Reading a Nanobody Interface on a Bacterial DUF7674 Domain

The surface covered here is a patch built mostly from helices, with greasy aromatic and aliphatic side chains at its center and many charged ones, acidic and basic, around them. It belongs to a bacterial DUF7674 domain-containing protein, the target, and the binder is a nanobody of 120 residues. No laboratory measurement stands behind these notes: the structures and the binding outcomes are all computational predictions.

Target sequence: MNSKKLNMMLIENFPNLIDKYNEEVEWQEGDDTGSHTVYGDVLAPYLIECIVQNNESEVIKILKFIERILELNIKYSDEVIAFSILERIEYEYRNSILLNSNYGELSKKVIEEIRKFNSQ
Starting nanobody: QVQLQESGGGLVQPGGSLRLSCAASGSIDSFSAGGWYRQAPGKQREQVATILKKGGMFYADSVKGRFTISRDNAKNTVYLQMNSLKPEDTAVYYCNARTLGPSLGLISSWGQGTQVTVSS

Computed backbone of the complex, before any changes:
Amino acid sequence: MNSKKLNMMLIENFPNLIDKYNEEVEWQEGDDTGSHTVYGDVLAPYLIECIVQNNESEVIKILKFIERILELNIKYSDEVIAFSILERIEYEYRNSILLNSNYGELSKKVIEEIRKFNSQ
Amino acid sequence: QVQLQESGGGLVQPGGSLRLSCAASGSIDSFSAGGWYRQAPGKQREQVATILKKGGMFYADSVKGRFTISRDNAKNTVYLQMNSLKPEDTAVYYCNARTLGPSLGLISSWGQGTQVTVSS
């Protein structure tokens, strides 16, 4: 798994983000821009927007996509999900019923690890 | 075991600047995320800034535009440049390095903390 592959997965599943994606990557390395940056600056803000707007169906779609990436069991993409998405969401939206009701099992495990880390 | 040591804390007037350093003993390359957290008396520890090994930098909303995280791999050191300091930035600042281990377990190391005090 490299950044280009992971970035293309994002756009294939969320083609509505193509304009935000192009804004993010065109001043950098294009499609080879690091996926921590792409997911952190494109997907994470979109997820936050959907949470704030109470867009349940889109939040569920995003959380299912995240779970499928964790199911690949690849360190790079797992860390993109954990550190560029879930750590940020957990900091501000820890108590969101929408999120906590819809995390997949691998996402729940990552969230539990982040919570233990934050409580130390 | 990687040990982290912070330096650069101190007393500064509002509007002033400080630069925190976090030097690692051992290879920081084995960790995928580094960052700064802070804890004021009577409050929970909060995330301030995160820097990812392959790009990506994230900031708490309260410090965006004022704080800058950076990394010098040759010196095995992470920095936090803090500008336009406010009394509410007063806290003990901790650096952290972390990665995901097998089965999505979070592996991390913490520094001992450095005091930052912003008062007139």

Both chains are numbered sequentially as shown, so the nanobody numbers follow no antibody scheme. On the target, Phe83 and Phe117 are the main greasy landmarks, with Val110 and Ile114 nearby. Asp41, Asp78, Glu79, Glu87 and Glu113 supply negative charge, and Lys75, Arg88 and Lys109 supply positive charge. In the starting model, the binder's CDR3 does much of the work. Arg98 forms a salt bridge with target Glu87 and packs on Phe83 and Phe117, Leu100 lies against Asp78, Glu79 and Ala82, and Leu104 packs on Asp78, Leu106 and Val110 of the target. CDR1 and CDR2 cover the neighboring ground around His36, Gly40, Glu79 and Phe83. Each step below tries one or two edits on the running best, the best design so far.

The first step makes two edits together, Lys54→Phe in CDR2 and Leu106→Lys in CDR3. The double variant is far less likely to bind, by the model, and the running best stays as it was. Beforehand, binder Lys54 only grazes target Gly34 and Tyr76, while Leu106 packs on Phe117 and its backbone hydrogen-bonds to Glu113. The variant's placement on the target is too uncertain to compare contacts, so the pair cannot be explained or separated.

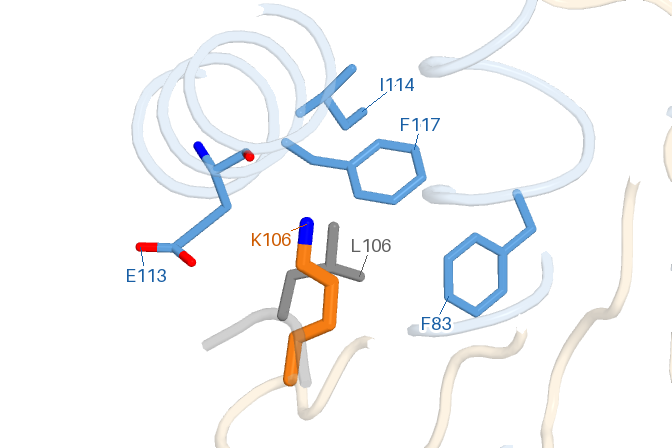
Close-up of Leu106→Lys, with the variant laid onto the earlier design's pose, the old side chain gray, the new one orange, and target Phe83, Glu113, Ile114 and Phe117 blue. Throughout, dashed lines are the polar contacts of just the one model drawn; only those that persist from model to model count as bonds in the text.

The second step returns to the same CDR2 position with a single edit, Lys54→Asp. It is a much poorer predicted binder, and is not kept. The new Asp54 packs on target Gly40 and gains a salt bridge with Arg88, but it also sits close to Asp41, which carries the same negative charge. That repulsion may cost more than the new salt bridge returns.

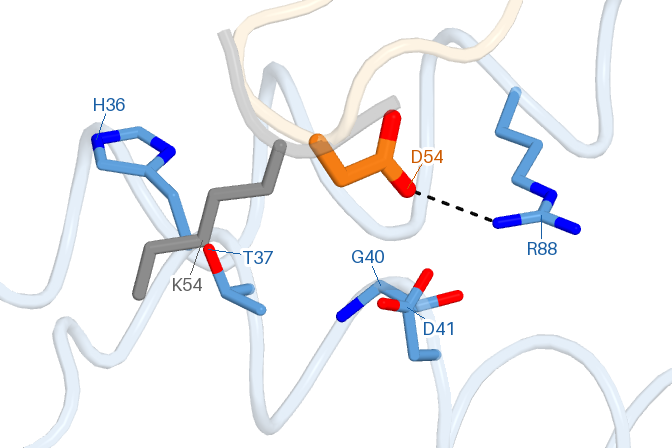
Close-up of Lys54→Asp, with the old binder laid onto the new pose and target His36, Thr37, Gly40, Asp41 and Arg88 drawn.

The third step edits another CDR2 residue, Phe58→Arg. The result is superior by the score and becomes the new running best. Phe58 packs on target Gly40 and Ser84; Arg58 instead lies against Arg88, a neighbor of like charge. Elsewhere, binder Leu106 now also packs on Ile114. Two positive charges side by side would not normally be welcome, so these contacts do not readily explain the predicted gain.

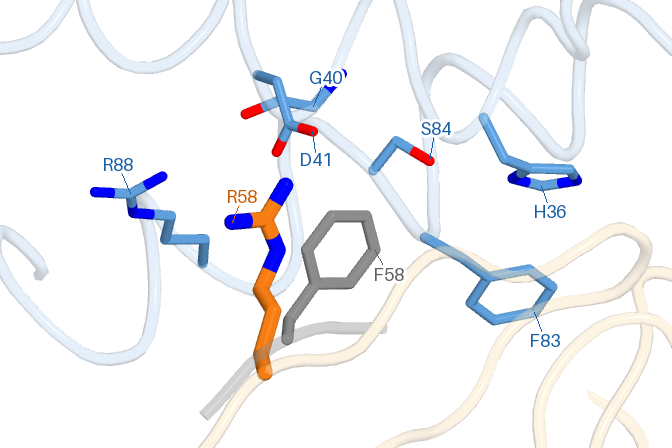
Close-up of Phe58→Arg, with target His36, Gly40, Asp41, Phe83, Ser84 and Arg88 drawn.

The fourth step, Leu104→Gly, strips a CDR3 residue of its side chain. A predicted loss follows, and the running best keeps its leucine. Leu104 packs on Asp78, Leu106 and Val110 of the target, whereas Gly104 has only a slight contact with Glu113. Binder Leu106 picks up packing on Phe83, but this does not make up the difference. The likely reason is simply the loss of a greasy side chain from a partly greasy site.

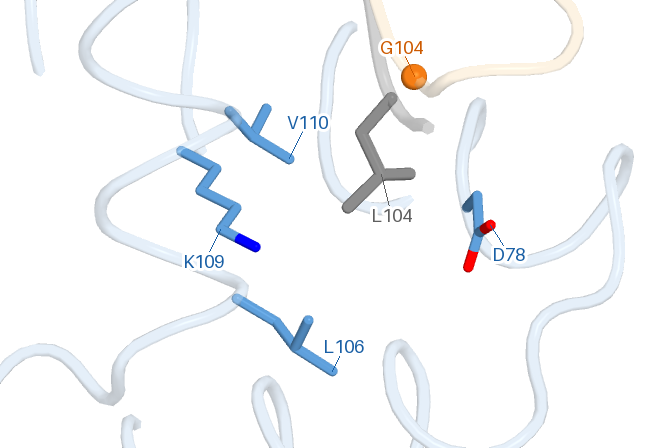
Close-up of Leu104→Gly, with target Asp78, Leu106, Lys109 and Val110 drawn.

The fifth step enlarges a CDR2 side chain, Leu52→Phe. This edit is predicted to improve binding, and it is carried forward with Arg58. In the running best Leu52 packs on target His36; Phe52 reaches both His36 and Phe83. The larger, aromatic side chain probably suits these two ring-bearing neighbors. Around it, Arg58 trades its packing on Arg88 for a salt bridge with Asp41, and Leu106 adds packing on Glu113. Binder Ser32 no longer packs on Glu79 but keeps its hydrogen bond there.

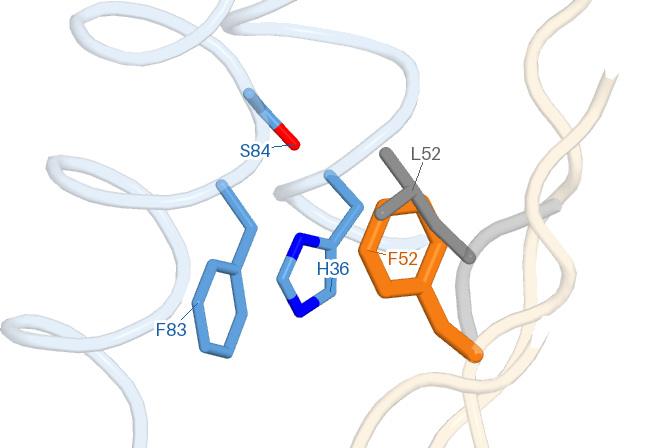
Close-up of Leu52→Phe, with target His36, Phe83 and Ser84 drawn.

The sixth step pairs a CDR1 edit, Ser32→Leu, with a CDR2 edit, Phe52→Met. Together they are far inferior by the score, and neither is retained. Ser32 gives up its hydrogen bond to target Glu79, and Leu32 finds no steady contact in return. Met52 still packs on His36 and Phe83. The binder also loses Ala33's packing on Phe83, Lys54's on Tyr76, and the hydrogen bond from the Leu100 backbone to Glu79. The loss of polarity at position 32 may contribute, but the shares of the two edits remain unknown.

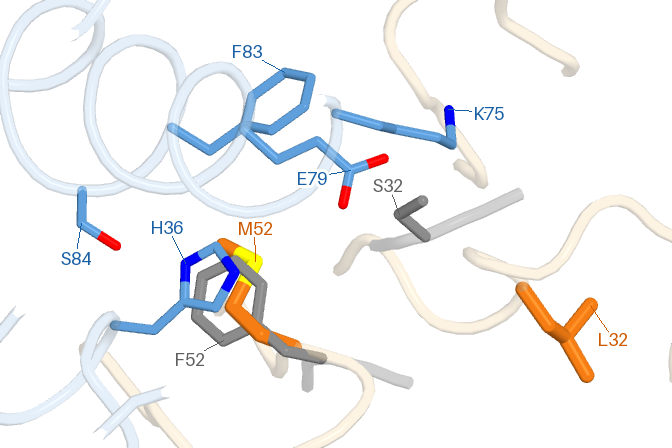
Close-up of Phe52→Met and Ser32→Leu, with target His36, Lys75, Glu79, Phe83 and Ser84 drawn.

The seventh step also makes two edits, Ser32→Ala in CDR1 and Gly105→Glu in CDR3. The pair is more likely to bind, by the model, and both edits enter the running best. Ala32 lacks the serine's hydrogen bond to target Glu79 but packs on Glu79 and Phe83, while Ala33 lets go of Phe83. At position 105, glycine and glutamate alike make only a slight contact with Glu113. A small, nonpolar residue may fit beside Phe83, but the gain belongs to the pair, and nothing here shows which edit earns it.

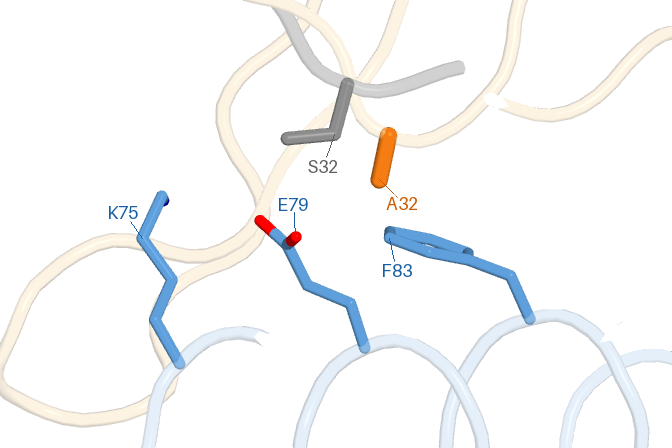
Close-up of Ser32→Ala, with target Lys75, Glu79 and Phe83 drawn.

The eighth step is a modest-looking edit in CDR3, Asn96→Gln. It is predicted to impair binding badly, so Asn96 stays. Both side chains pack on target Phe117, but with glutamine in place binder Arg98 loses its own packing on that ring. Glutamine has the same amide group on a longer side chain, so the extra length may be what disturbs the neighborhood.

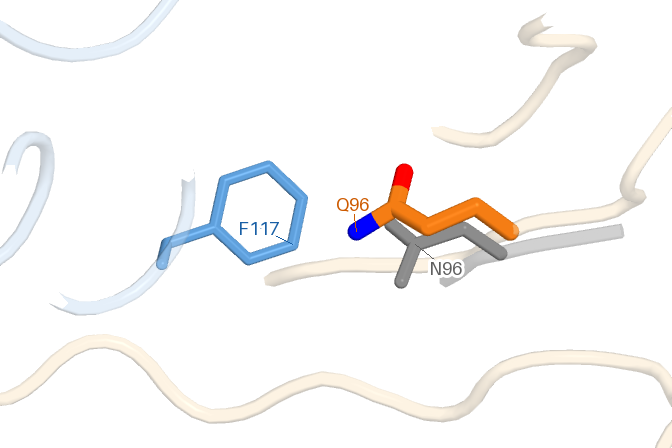
Close-up of Asn96→Gln, with target Phe117 drawn.

The ninth step combines Ala33→Pro in CDR1 with Phe52→Ile in CDR2. This is a far poorer predicted binder, and the running best is unchanged. Pro33 packs on target Phe83, which Ala33 only brushes. Ile52, however, leaves His36 and Phe83 for Arg88, while Ala32 loses Glu79 and Lys54 loses Tyr76. Giving up the aromatic side chain at 52 may be part of the cost, though the proline's share cannot be told apart.

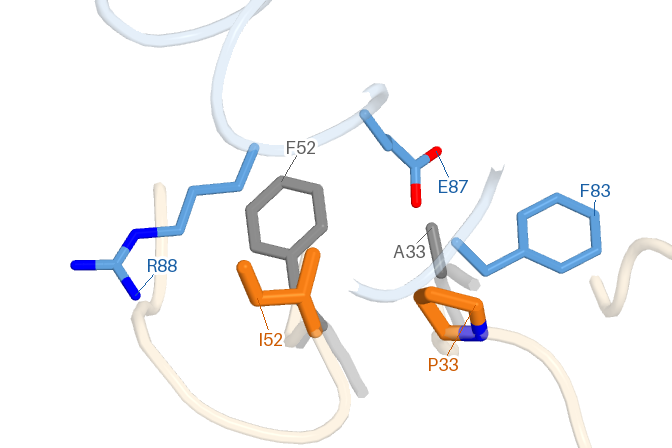
Close-up of Phe52→Ile and Ala33→Pro, with the old binder laid onto the new pose and target Phe83, Glu87 and Arg88 drawn.

The tenth step changes two CDR3 residues that share one target ring, Asn96→Asp and Ser108→Thr. The outcome is a predicted loss, and neither edit is adopted. Asn96 packs on Phe117, while Asp96 hardly meets it; Thr108 packs there just as Ser108 does. Ala33 gains packing on Phe83 and Arg58 a hydrogen bond to the backbone of His36, but Leu106 loses Ile114. A negative charge facing an aromatic ring is a plausible fault, though the threonine is not cleared.

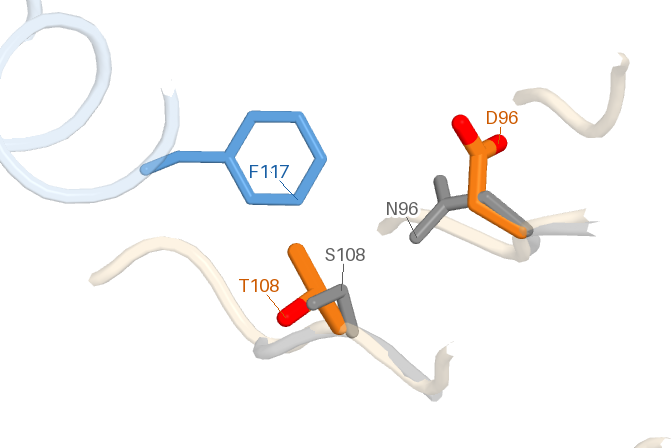
Close-up of Ser108→Thr and Asn96→Asp, with target Phe117 drawn.

The eleventh step adds a hydroxyl group to a CDR2 ring, Phe52→Tyr. By the score the two designs are about level, and the running best keeps phenylalanine. Tyr52 still packs on target His36 and Phe83 and adds a hydrogen bond to the backbone of Phe83. Keeping the aromatic ring probably preserves most of what matters, while the extra hydrogen bond brings no clear predicted gain.

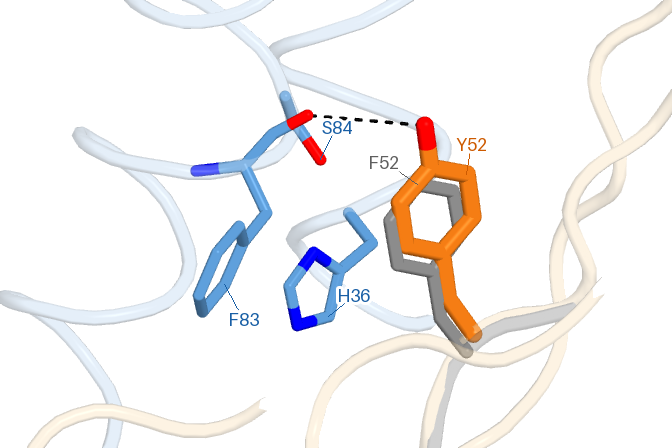
Close-up of Phe52→Tyr, with target His36, Phe83 and Ser84 drawn.

The twelfth step puts a polar side chain in the middle of CDR3, Leu106→Asn. It is inferior by the score and is set aside. Leu106 packs on target Phe83, Glu113, Ile114 and Phe117; Asn106 keeps only Phe117, along with the backbone hydrogen bond to Glu113. Phe52 also loses Phe83, while Arg58 gains a hydrogen bond to the backbone of His36. A polar amide is likely a weak substitute for leucine among these greasy neighbors.

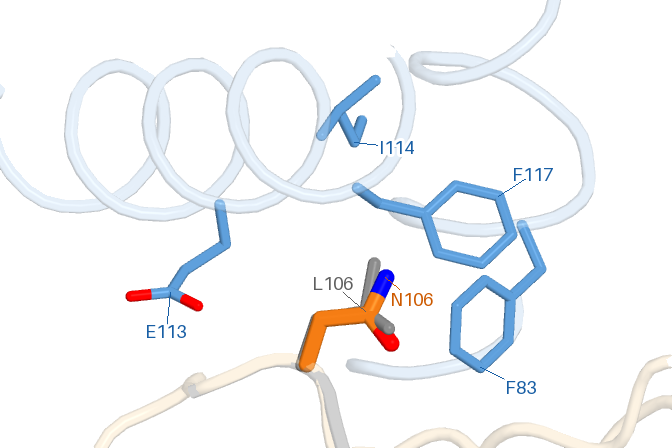
Close-up of Leu106→Asn, with target Phe83, Glu113, Ile114 and Phe117 drawn.

The thirteenth step tests Phe52→Met by itself. It is less likely to bind, by the model, and phenylalanine remains. Met52 packs on the same target residues, His36 and Phe83; Ala33 gains Phe83 and Lys54 loses Tyr76. Since tyrosine holds level here and methionine does not, the aromatic ring seems to matter more than greasiness alone.

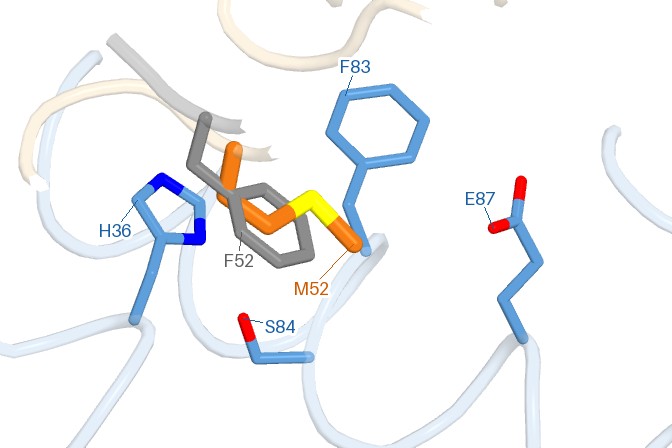
Close-up of Phe52→Met, with target His36, Phe83, Ser84 and Glu87 drawn.

The fourteenth step swaps one positive side chain for another in CDR3, Arg98→Lys. No real difference is predicted, and arginine stays in the running best. Lys98 keeps the salt bridge with target Glu87 and the packing on Phe83 but loses Phe117, while binder Tyr37 gains a hydrogen bond to Glu87. The retained positive charge probably accounts for the near tie.

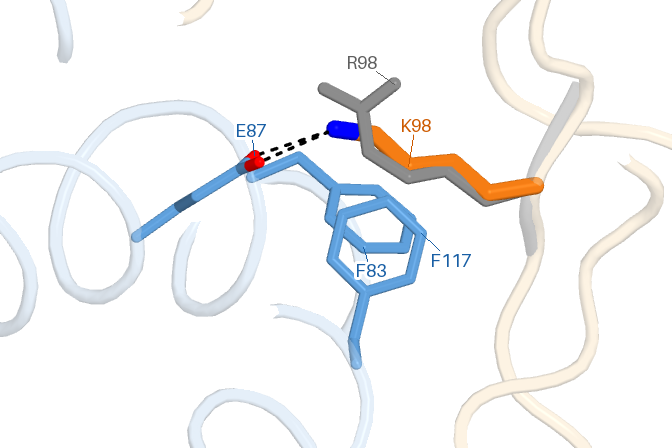
Close-up of Arg98→Lys, with target Phe83, Glu87 and Phe117 drawn.

The fifteenth step removes the charge at that same position, Arg98→Gln. This one is a poorer predicted binder, and is dropped. Gln98 packs on target Phe83 and hydrogen-bonds to Glu87, but it has no salt bridge and no contact with Phe117. Lysine also gives up Phe117 without a clear penalty, so the missing charge is the likelier cause.

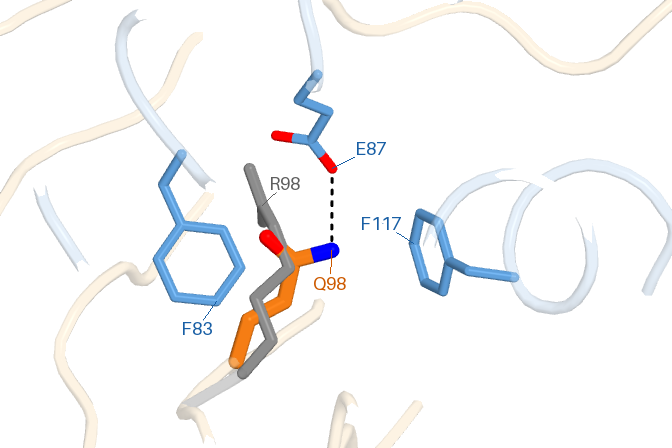
Close-up of Arg98→Gln, with target Phe83, Glu87 and Phe117 drawn.

The sixteenth step joins Phe52→Ile in CDR2 to Leu100→Lys in CDR3. Binding is predicted to be severely impaired, and the running best stands. Lys100 gains a salt bridge with target Asp78 but loses its packing on Ala82 and Phe83 and its backbone hydrogen bond to Lys75. Ile52 packs on His36 and Ser84 rather than His36 and Phe83, and Arg58 loses its salt bridge with Asp41. Reduced greasy contact at both positions may be to blame, in proportions that cannot be resolved.

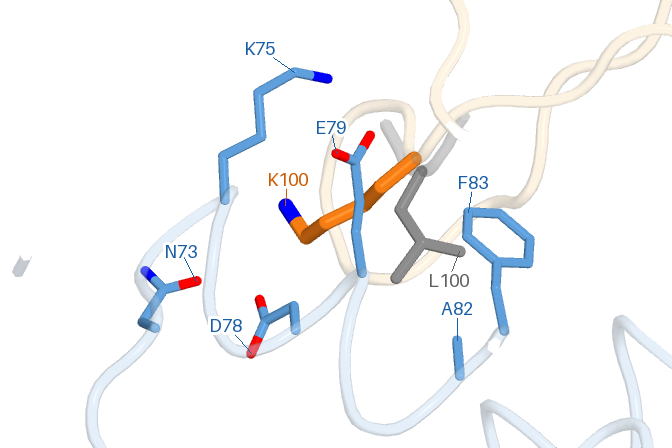
Close-up of Leu100→Lys, with target Asn73, Lys75, Asp78, Glu79, Ala82 and Phe83 drawn.

The seventeenth step makes two CDR3 edits, Arg98→Leu and Ser108→Phe. The pair is far inferior by the score, and neither is taken up. Leu98 still packs on target Phe83 and Phe117 but cannot form the salt bridge with Glu87. Phe108 packs on Phe117 and adds Gln120. Meanwhile Arg45 loses its hydrogen bond to the backbone of Phe117, and Arg58 its salt bridge with Asp41. The missing charge at 98 probably hurts, while the part played by Phe108 is unclear.

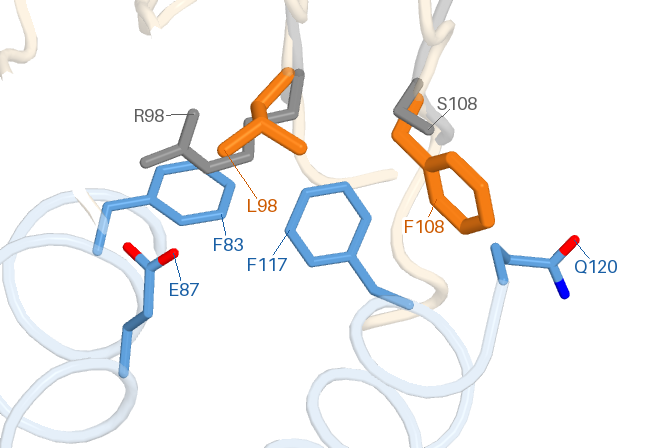
Close-up of Arg98→Leu and Ser108→Phe, with target Phe83, Glu87, Phe117 and Gln120 drawn.

The eighteenth step places a long, charged side chain near the end of CDR3, Ser108→Arg. A large predicted loss results, and serine is kept. Arg108 packs on target Phe117 as Ser108 does, but Phe52 loses Phe83 and the Leu100 backbone loses its hydrogen bond to Glu79. The much greater size and added charge may be poorly tolerated at this spot.

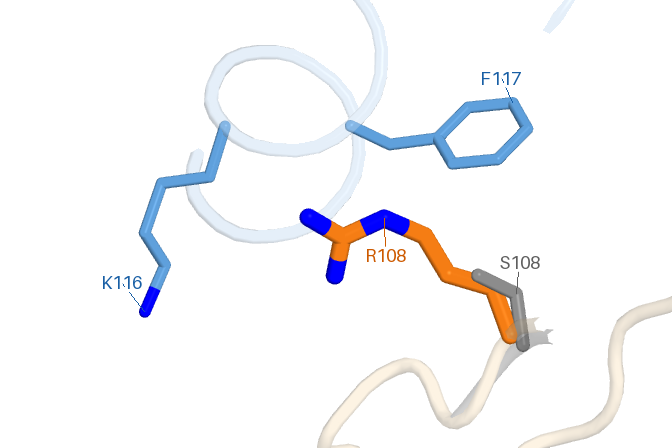
Close-up of Ser108→Arg, with target Lys116 and Phe117 drawn.

The overall best is therefore the design reached at the seventh step, carrying Ser32→Ala, Leu52→Phe, Phe58→Arg and Gly105→Glu. It is a far better predicted binder than the starting nanobody, and its modelled interface is confident.

Best design: QVQLQESGGGLVQPGGSLRLSCAASGSIDSFAAGGWYRQAPGKQREQVATIFKKGGMRYADSVKGRFTISRDNAKNTVYLQMNSLKPEDTAVYYCNARTLGPSLELISSWGQGTQVTVSS

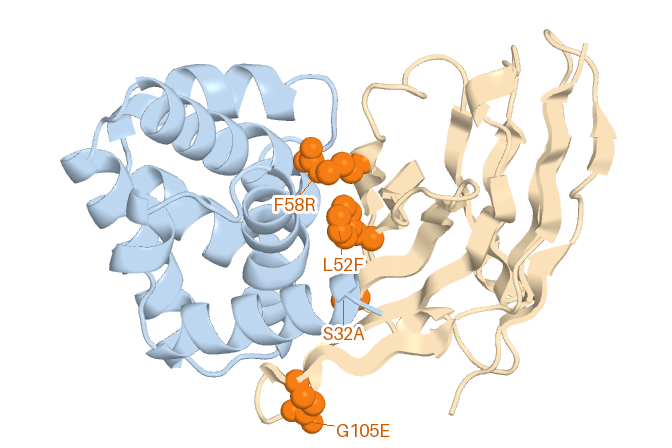
The whole final complex, with the target pale blue, the binder pale orange, and the side chains that differ from the start shown as orange spheres.

What does this target want from a binder? The predictions favor an aromatic side chain at binder position 52, beside target His36 and Phe83: phenylalanine and tyrosine score about alike, methionine alone is worse, and isoleucine appears only in poor pairs. They favor a positive charge at 98, facing Glu87, where lysine matches arginine but glutamine does not. Leucine is favored at 104 and 106 over the glycine and asparagine tried there, and probably at 100, where lysine was tested only alongside another edit.

At 96, asparagine is favored over the longer glutamine, and perhaps over aspartate. At 108, a small serine is favored over arginine, while threonine and phenylalanine were tried only in pairs. Arginine at 58 is predicted to beat phenylalanine; its salt bridge with Asp41 appears only after the later change at 52. Alanine at 32 and glutamate at 105 improve the prediction together, so their separate worth is open. The predictions advise against a negative charge at 54, near Asp41, and against trading greasy CDR3 contacts for polar ones. They also teach a caution: a new hydrogen bond or salt bridge does not guarantee a better predicted binder.